The target is a DUF4224 domain-containing protein from Burkholderiales: MADLILSSLEIEALTGYKQPAMQLTALKAQGFHRARRNAAGQVVLERAHYDAVCTGREQTAPPPALRPVKPPRLRTVT

The starting binder is an antibody Fv: VH: QVQLQQSDAELVKPGASVKISCKASGYTFRGSSMHWAKQKPEQGLEWIGYIWAGIGVIKYNEKFKGKATLTADKSSSTAYMQLNSLTSEDSAVYFCKRGPTGHWGQGTTLTVSS VL: DIQMTQSPASLSVSVGETVTITCRASENINNELAWYQQKQGKSPQLLVYAASKLADGVPSRFSGSGSGTQYSLKINSLQSEDFGSYYCQHSSSLPITFGGGTRLEIK

Here is the predicted structure of the unmutated complex.
Amino acid sequence: MADLILSSLEIEALTGYKQPAMQLTALKAQGFHRARRNAAGQVVLERAHYDAVCTGREQTAPPPALRPVKPPRLRTVT
Amino acid sequence: QVQLQQSDAELVKPGASVKISCKASGYTFRGSSMHWAKQKPEQGLEWIGYIWAGIGVIKYNEKFKGKATLTADKSSSTAYMQLNSLTSEDSAVYFCKRGPTGHWGQGTTLTVSS
Amino acid sequence: DIQMTQSPASLSVSVGETVTITCRASENINNELAWYQQKQGKSPQLLVYAASKLADGVPSRFSGSGSGTQYSLKINSLQSEDFGSYYCQHSSSLPITFGGGTRLEIK
């Protein structure tokens, strides 16, 4: 589907940059480790990866008061 | 399946305001931008703007600044477009759509008549 | 703003023929070009994205091509369900703009 990859407009909105090298650096700094440049030099970010990273941030955003050993399945509100 | 369900057709008088809704399902609402477009038979398709609720970005086509206001409710996965100070020139079909290229809602017909 | 010039404005053709619709951008849009089909009274439906990639469920008789400022949609072996209007759209920059449309009528 057309929406499997974030568009160039979406990458610009997400990173604040037009330059692919700066876009990639910003995406990796935000935890989008699968972000890459294709052979044409364009930044590629899969929407499934974007969704998974954003969902993971929500689940881990509050540092729990905290169980040091067991990795709990946490849900963040808002 | 991605679905974008828009609110019903509206018949309104000049000078009024209207708020068109677009309820999204089948994808993560905050993970994509929601775009709006206007279609008149003689003028074709015009892009109005987008709202990306997940990152708090709103962008407008300059032609529609002051005419259209885009909002979203993440809890109901619903985007809204309010059109103000309506004239007969605002009579058209309005569409929401997921992302810059993607699925379109069914359209909402707006008729502004005296 | 990037202007999208679409031609022809209308065509009248028979089932089984091959048609080509063109779209010219006023500046390079780097293959960020989509084609939509719109049947009377319905919403636009995506046919092609990224200039040449076919959307899911779209018959292989549709194809997109082009680069830079010039793009084409080709429909091979036209079927009766293919009549309607066709639009190109760029998404290279804001504002997003559309071609003026092509009305495809079946003889």

Binder residues are marked HC (heavy chain) or LC (light chain) and numbered sequentially along each chain; unmarked residues belong to the target. The site centres on two helical stretches, S8 to L14 and R47 to E58. HC W52 lies against both, HC R30 pairs with E58, and both CDR3 loops meet L9. All structures and effects described here are computed, with outcomes judged at the predicted interface rather than measured.

The first round combines HC V57A, at a position with no stable contact, and LC I96L, at one resting against L9. Predicted affinity decreases. The variant cannot be placed reliably on the target, so the cause is unclear.

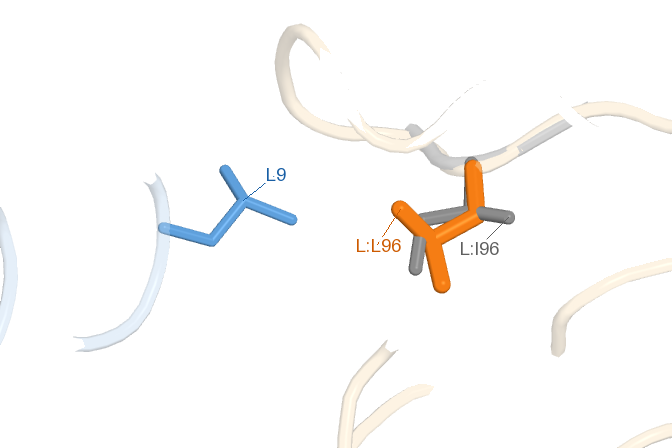
LC I96L near target L9, overlaid on the earlier pose, with the old side chain gray, the new one orange and the target blue. Dashes in these pictures mark polar contacts in a single prediction; the text goes by what most predictions agree on, which may be fewer bonds.

Round two makes HC I55V, LC N30S and LC Y49A. HC I55 lies against A13 and L14, LC N30 grazes Q42, and LC Y49 covers M1 and A2. The design is predicted to bind worse. No dependable pose emerges, though trimming all three side chains may sacrifice packing.

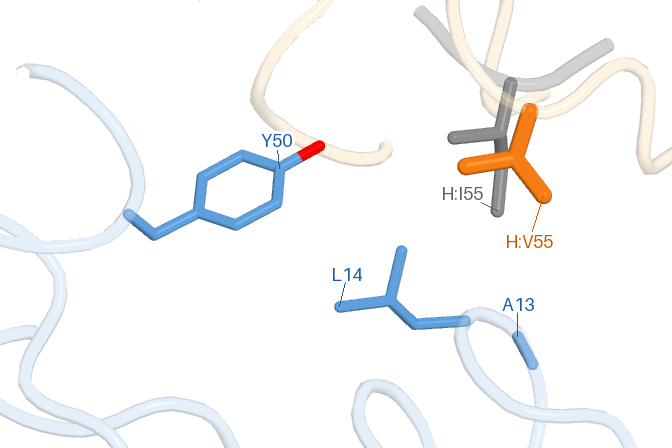
HC I55V beside target A13, L14 and Y50.

Next come HC P100S, LC N30F and LC L94G, replacing a proline on S7 and L9, the asparagine near Q42 and a leucine on L9. Together they are expected to hurt. The binding geometry is too uncertain to show why.

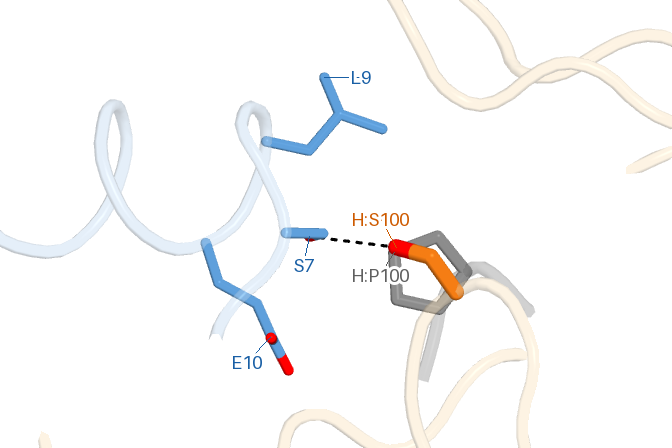
HC P100S with target S7, L9 and E10.

Round four tests HC G31R in CDR-H1, where glycine offers only a backbone hydrogen bond to R47. Predicted affinity increases, and this becomes the current lead. The arginine keeps that bond, forms salt bridges with D51 and E58, lies along Y50 and C54, and hydrogen-bonds to T55 and the D51 backbone. A long, positive side chain probably suits this acidic helix face.

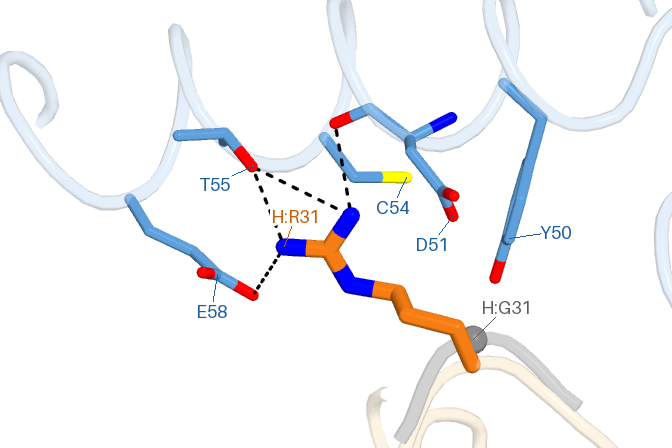
HC G31R with target Y50, D51, C54, T55 and E58.

In round five, HC R31F replaces that arginine, HC P100S changes the proline on S7, L9 and E10, and LC S93D alters a serine skimming L9. Predicted affinity decreases sharply. Phenylalanine cannot form salt bridges, a plausible cost, but with three mutations and no trustworthy pose the blame is unsettled.

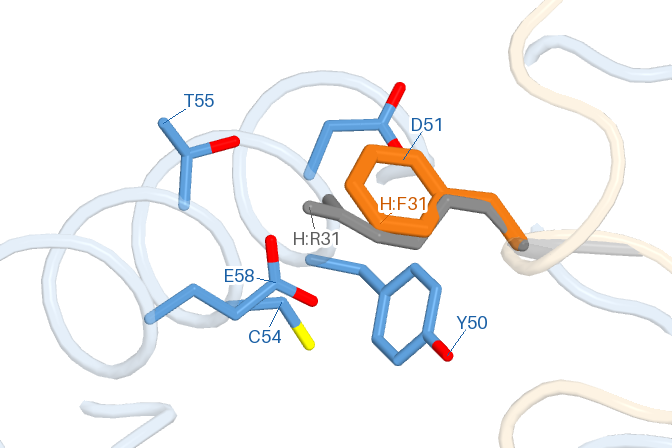
HC R31F overlaid on the earlier pose, near target Y50, D51 and E58.

Round six makes LC E32P, at a CDR-L1 glutamate that hydrogen-bonds to S8. This is expected to hurt greatly. Proline makes no lasting contact; the lost bond probably matters, and the rigid ring may also distort the loop.

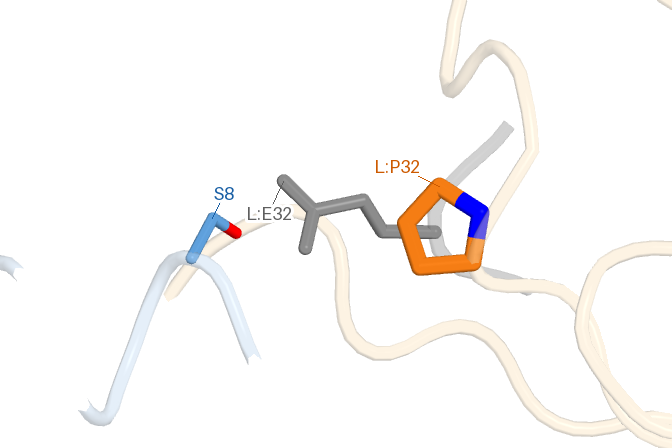
LC E32P beside target S8.

Round seven pairs HC R31Y, at the arginine bridging D51 and E58, with LC L94F, at the leucine on L9. The variant is predicted to bind worse. It adopts a different pose: the tyrosine meets L6, R47 and Y50 and hydrogen-bonds to D51, while the phenylalanine finds Y17. These contacts apparently fail to compensate for those given up.

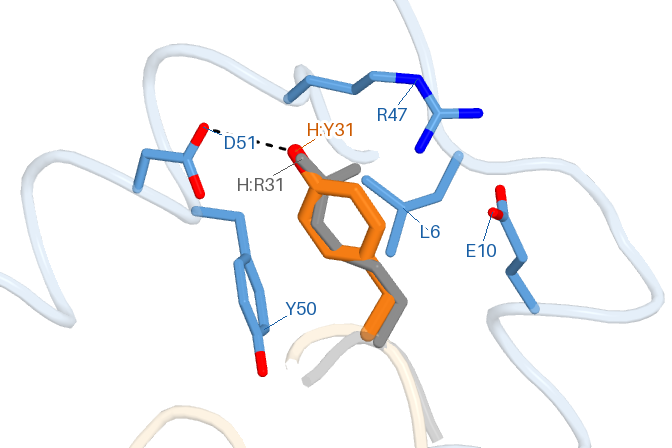
HC R31Y near target L6, R47, Y50 and D51, with the old binder overlaid on the new pose.

LC S92D and LC L94I follow in CDR-L3, where the serine brushes S8 and L9 and the leucine rests on L9. Predicted affinity decreases steeply. Isoleucine still meets L9, aspartate only grazes S8, L9 and K18, and HC R31 loses its bond to the D51 backbone. A poorly paired charge may be costly, though these small contact changes hardly explain so large a drop.

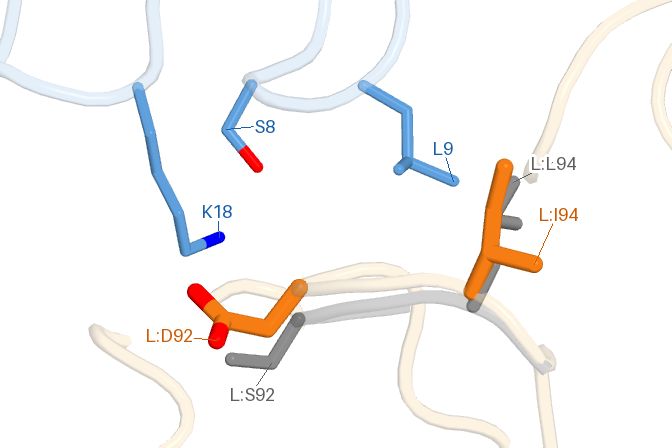
LC S92D and LC L94I with target S8, L9 and K18.

Round nine retries LC L94I at the L9 contact alongside HC G99D, at a CDR-H3 glycine with no steady partner. The pair is expected to help, and both enter the current lead. In a shifted pose, the aspartate forms a salt bridge with R47 despite lying near the like-charged E10. HC R98 loses its D3 salt bridge but also its unfavorable closeness to R47, and LC I94 has no stable contact. Better charge matching around R47 is a likely reason, although neither mutation is tested alone.

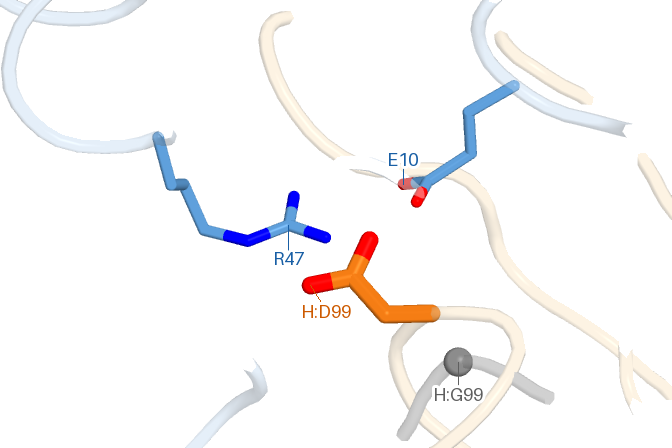
HC G99D with target E10 and R47.

Round ten introduces HC P100Y and LC N30H. The proline now sits against L9 and E10, and the asparagine against Q42. The design is predicted to bind much worse. The tyrosine meets S7 and L9, the histidine scarcely reaches Q42, and HC R31 loses a backbone bond to Y50. The larger rings may be what shifts the pose.

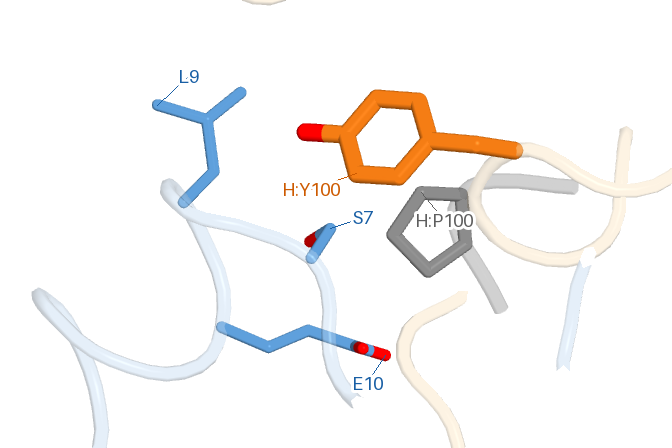
HC P100Y with target S7, L9 and E10.

Round eleven makes HC F29I and HC G54R, at positions lacking stable contacts, plus HC P100S at the proline on L9 and E10. Predicted affinity increases greatly, and all three join the current lead. HC R54 forms salt bridges with D51 and E58, rests on C54 and hydrogen-bonds to T55. As the pose shifts, HC R30 gives up E58, and the backbones of HC R30, HC R31 and HC S33 gain bonds to Y50, R47 and E10 respectively. HC I29 has no steady partner and HC S100 only brushes S7 and L9. The new arginine is the most visible explanation, but the other mutations may help the loops settle.

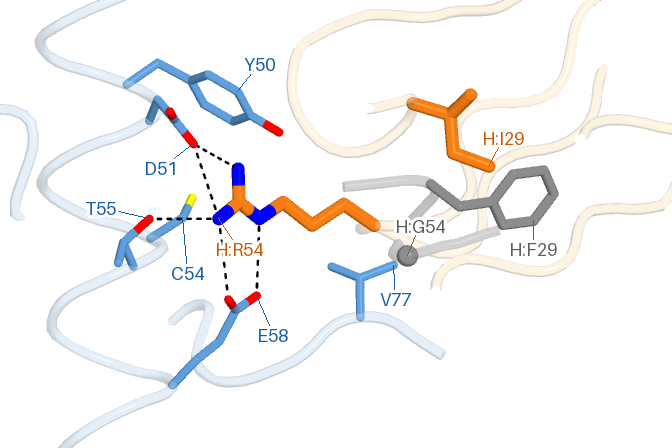
HC G54R and HC F29I with target D51, C54, T55 and E58.

Next are HC H35R, HC G56Y and HC R98P. The histidine grazes L9, the glycine has no regular contact, and the arginine again pairs with D3. The set is expected to hurt badly. None of the new residues holds a contact, and in the shifted pose HC R31 trades D51 for D3 and nears the positive R47, while HC S33 loses its bonds to E10. Disruption of this polar network probably contributes.

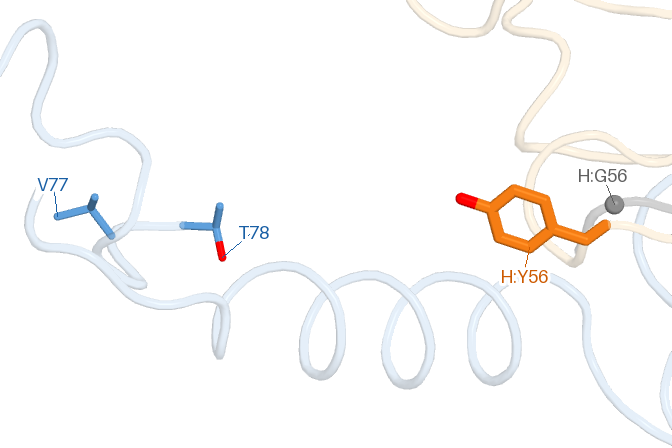
HC G56Y with target V77 and T78.

Round thirteen combines HC R31I and HC R54G. Both arginines pair with D51, and HC R54 also with E58. Predicted affinity decreases sharply. The pose moves: isoleucine lies on D51 and C54, glycine makes no stable contact, and HC S33 loses its E10 bonds. New salt bridges from HC R30 to E58 and HC R98 to D51 apparently cannot make up the loss.

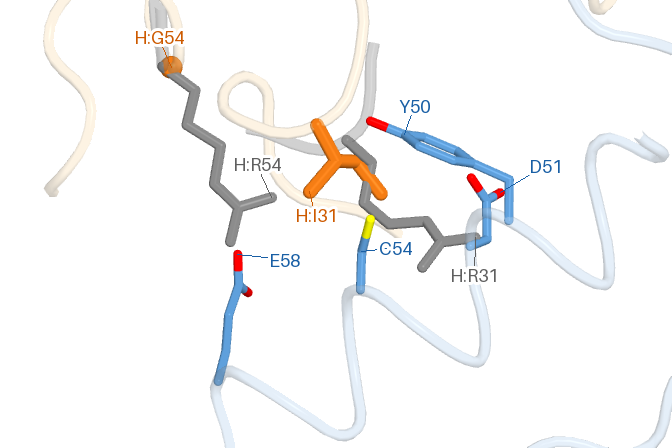
HC R31I and HC R54G near target Y50, D51, C54 and E58, with the old binder overlaid on the new pose.

Round fourteen tests HC R31I alone, at the arginine that pairs with D51 and bonds through its backbone to R47. It is predicted to bind far worse. Isoleucine again meets D51 and C54, its backbone bonds to Y50 instead, and the HC S33 bonds to E10 vanish. Even with HC R54 present, HC R31 seems necessary both for its charge and for positioning the loop.

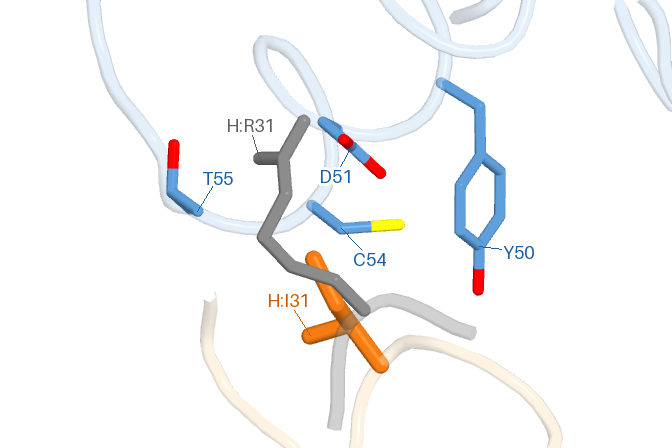
HC R31I near target Y50, D51, C54 and T55, with the old binder overlaid on the new pose.

Round fifteen makes HC W52F, HC R54Y and LC S92F. The tryptophan covers E10, A13 and L14 and hydrogen-bonds to Y50, the arginine bridges D51 and E58, and the serine has a backbone bond to K18. Predicted affinity decreases. HC F52 loses Y50 and HC Y54 keeps only C54, while LC F92 adds packing against K18. The lost polar contacts probably outweigh that gain.

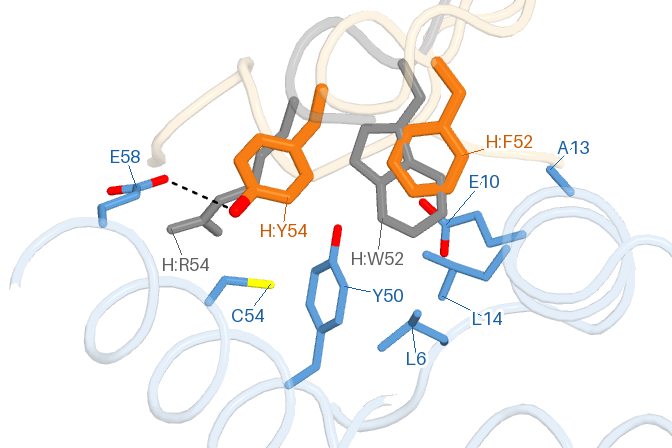
HC W52F and HC R54Y with target E10, A13, L14, Y50, C54 and E58.

The best design is the lead from round eleven, carrying HC F29I, HC G31R, HC G54R, HC G99D, HC P100S and LC L94I. Its interface is modelled with confidence, and it is predicted to bind far better than the start.

Its sequence is: VH: QVQLQQSDAELVKPGASVKISCKASGYTIRRSSMHWAKQKPEQGLEWIGYIWARIGVIKYNEKFKGKATLTADKSSSTAYMQLNSLTSEDSAVYFCKRDSTGHWGQGTTLTVSS VL: DIQMTQSPASLSVSVGETVTITCRASENINNELAWYQQKQGKSPQLLVYAASKLADGVPSRFSGSGSGTQYSLKINSLQSEDFGSYYCQHSSSIPITFGGGTRLEIK

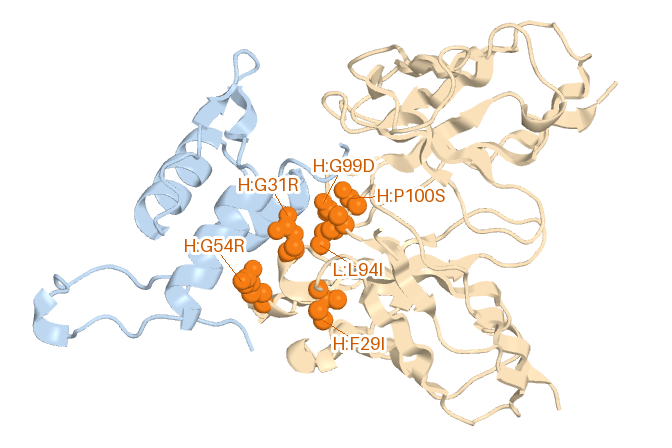
The final complex, with the target pale blue, the binder pale orange and the mutated side chains as orange spheres.

The predictions favor long, positive side chains at HC 31 and HC 54, facing the acidic patch of D51 and E58, and an acidic one at HC 99, facing R47. Single mutations give the clearest support to arginine at HC 31 and to glutamate at LC 32, which bonds to S8; the other preferences are inferred from combined changes. The favored interface also keeps HC W52 and HC I55 against A13 and L14, aliphatic residues at LC 94 and LC 96 against L9, HC S33 bonded to E10, and HC R98 paired with D3. The models argue against aromatic or aliphatic replacements for HC R31, against proline at LC 32 and, more tentatively, against a bulky HC 100 or an acidic LC 92.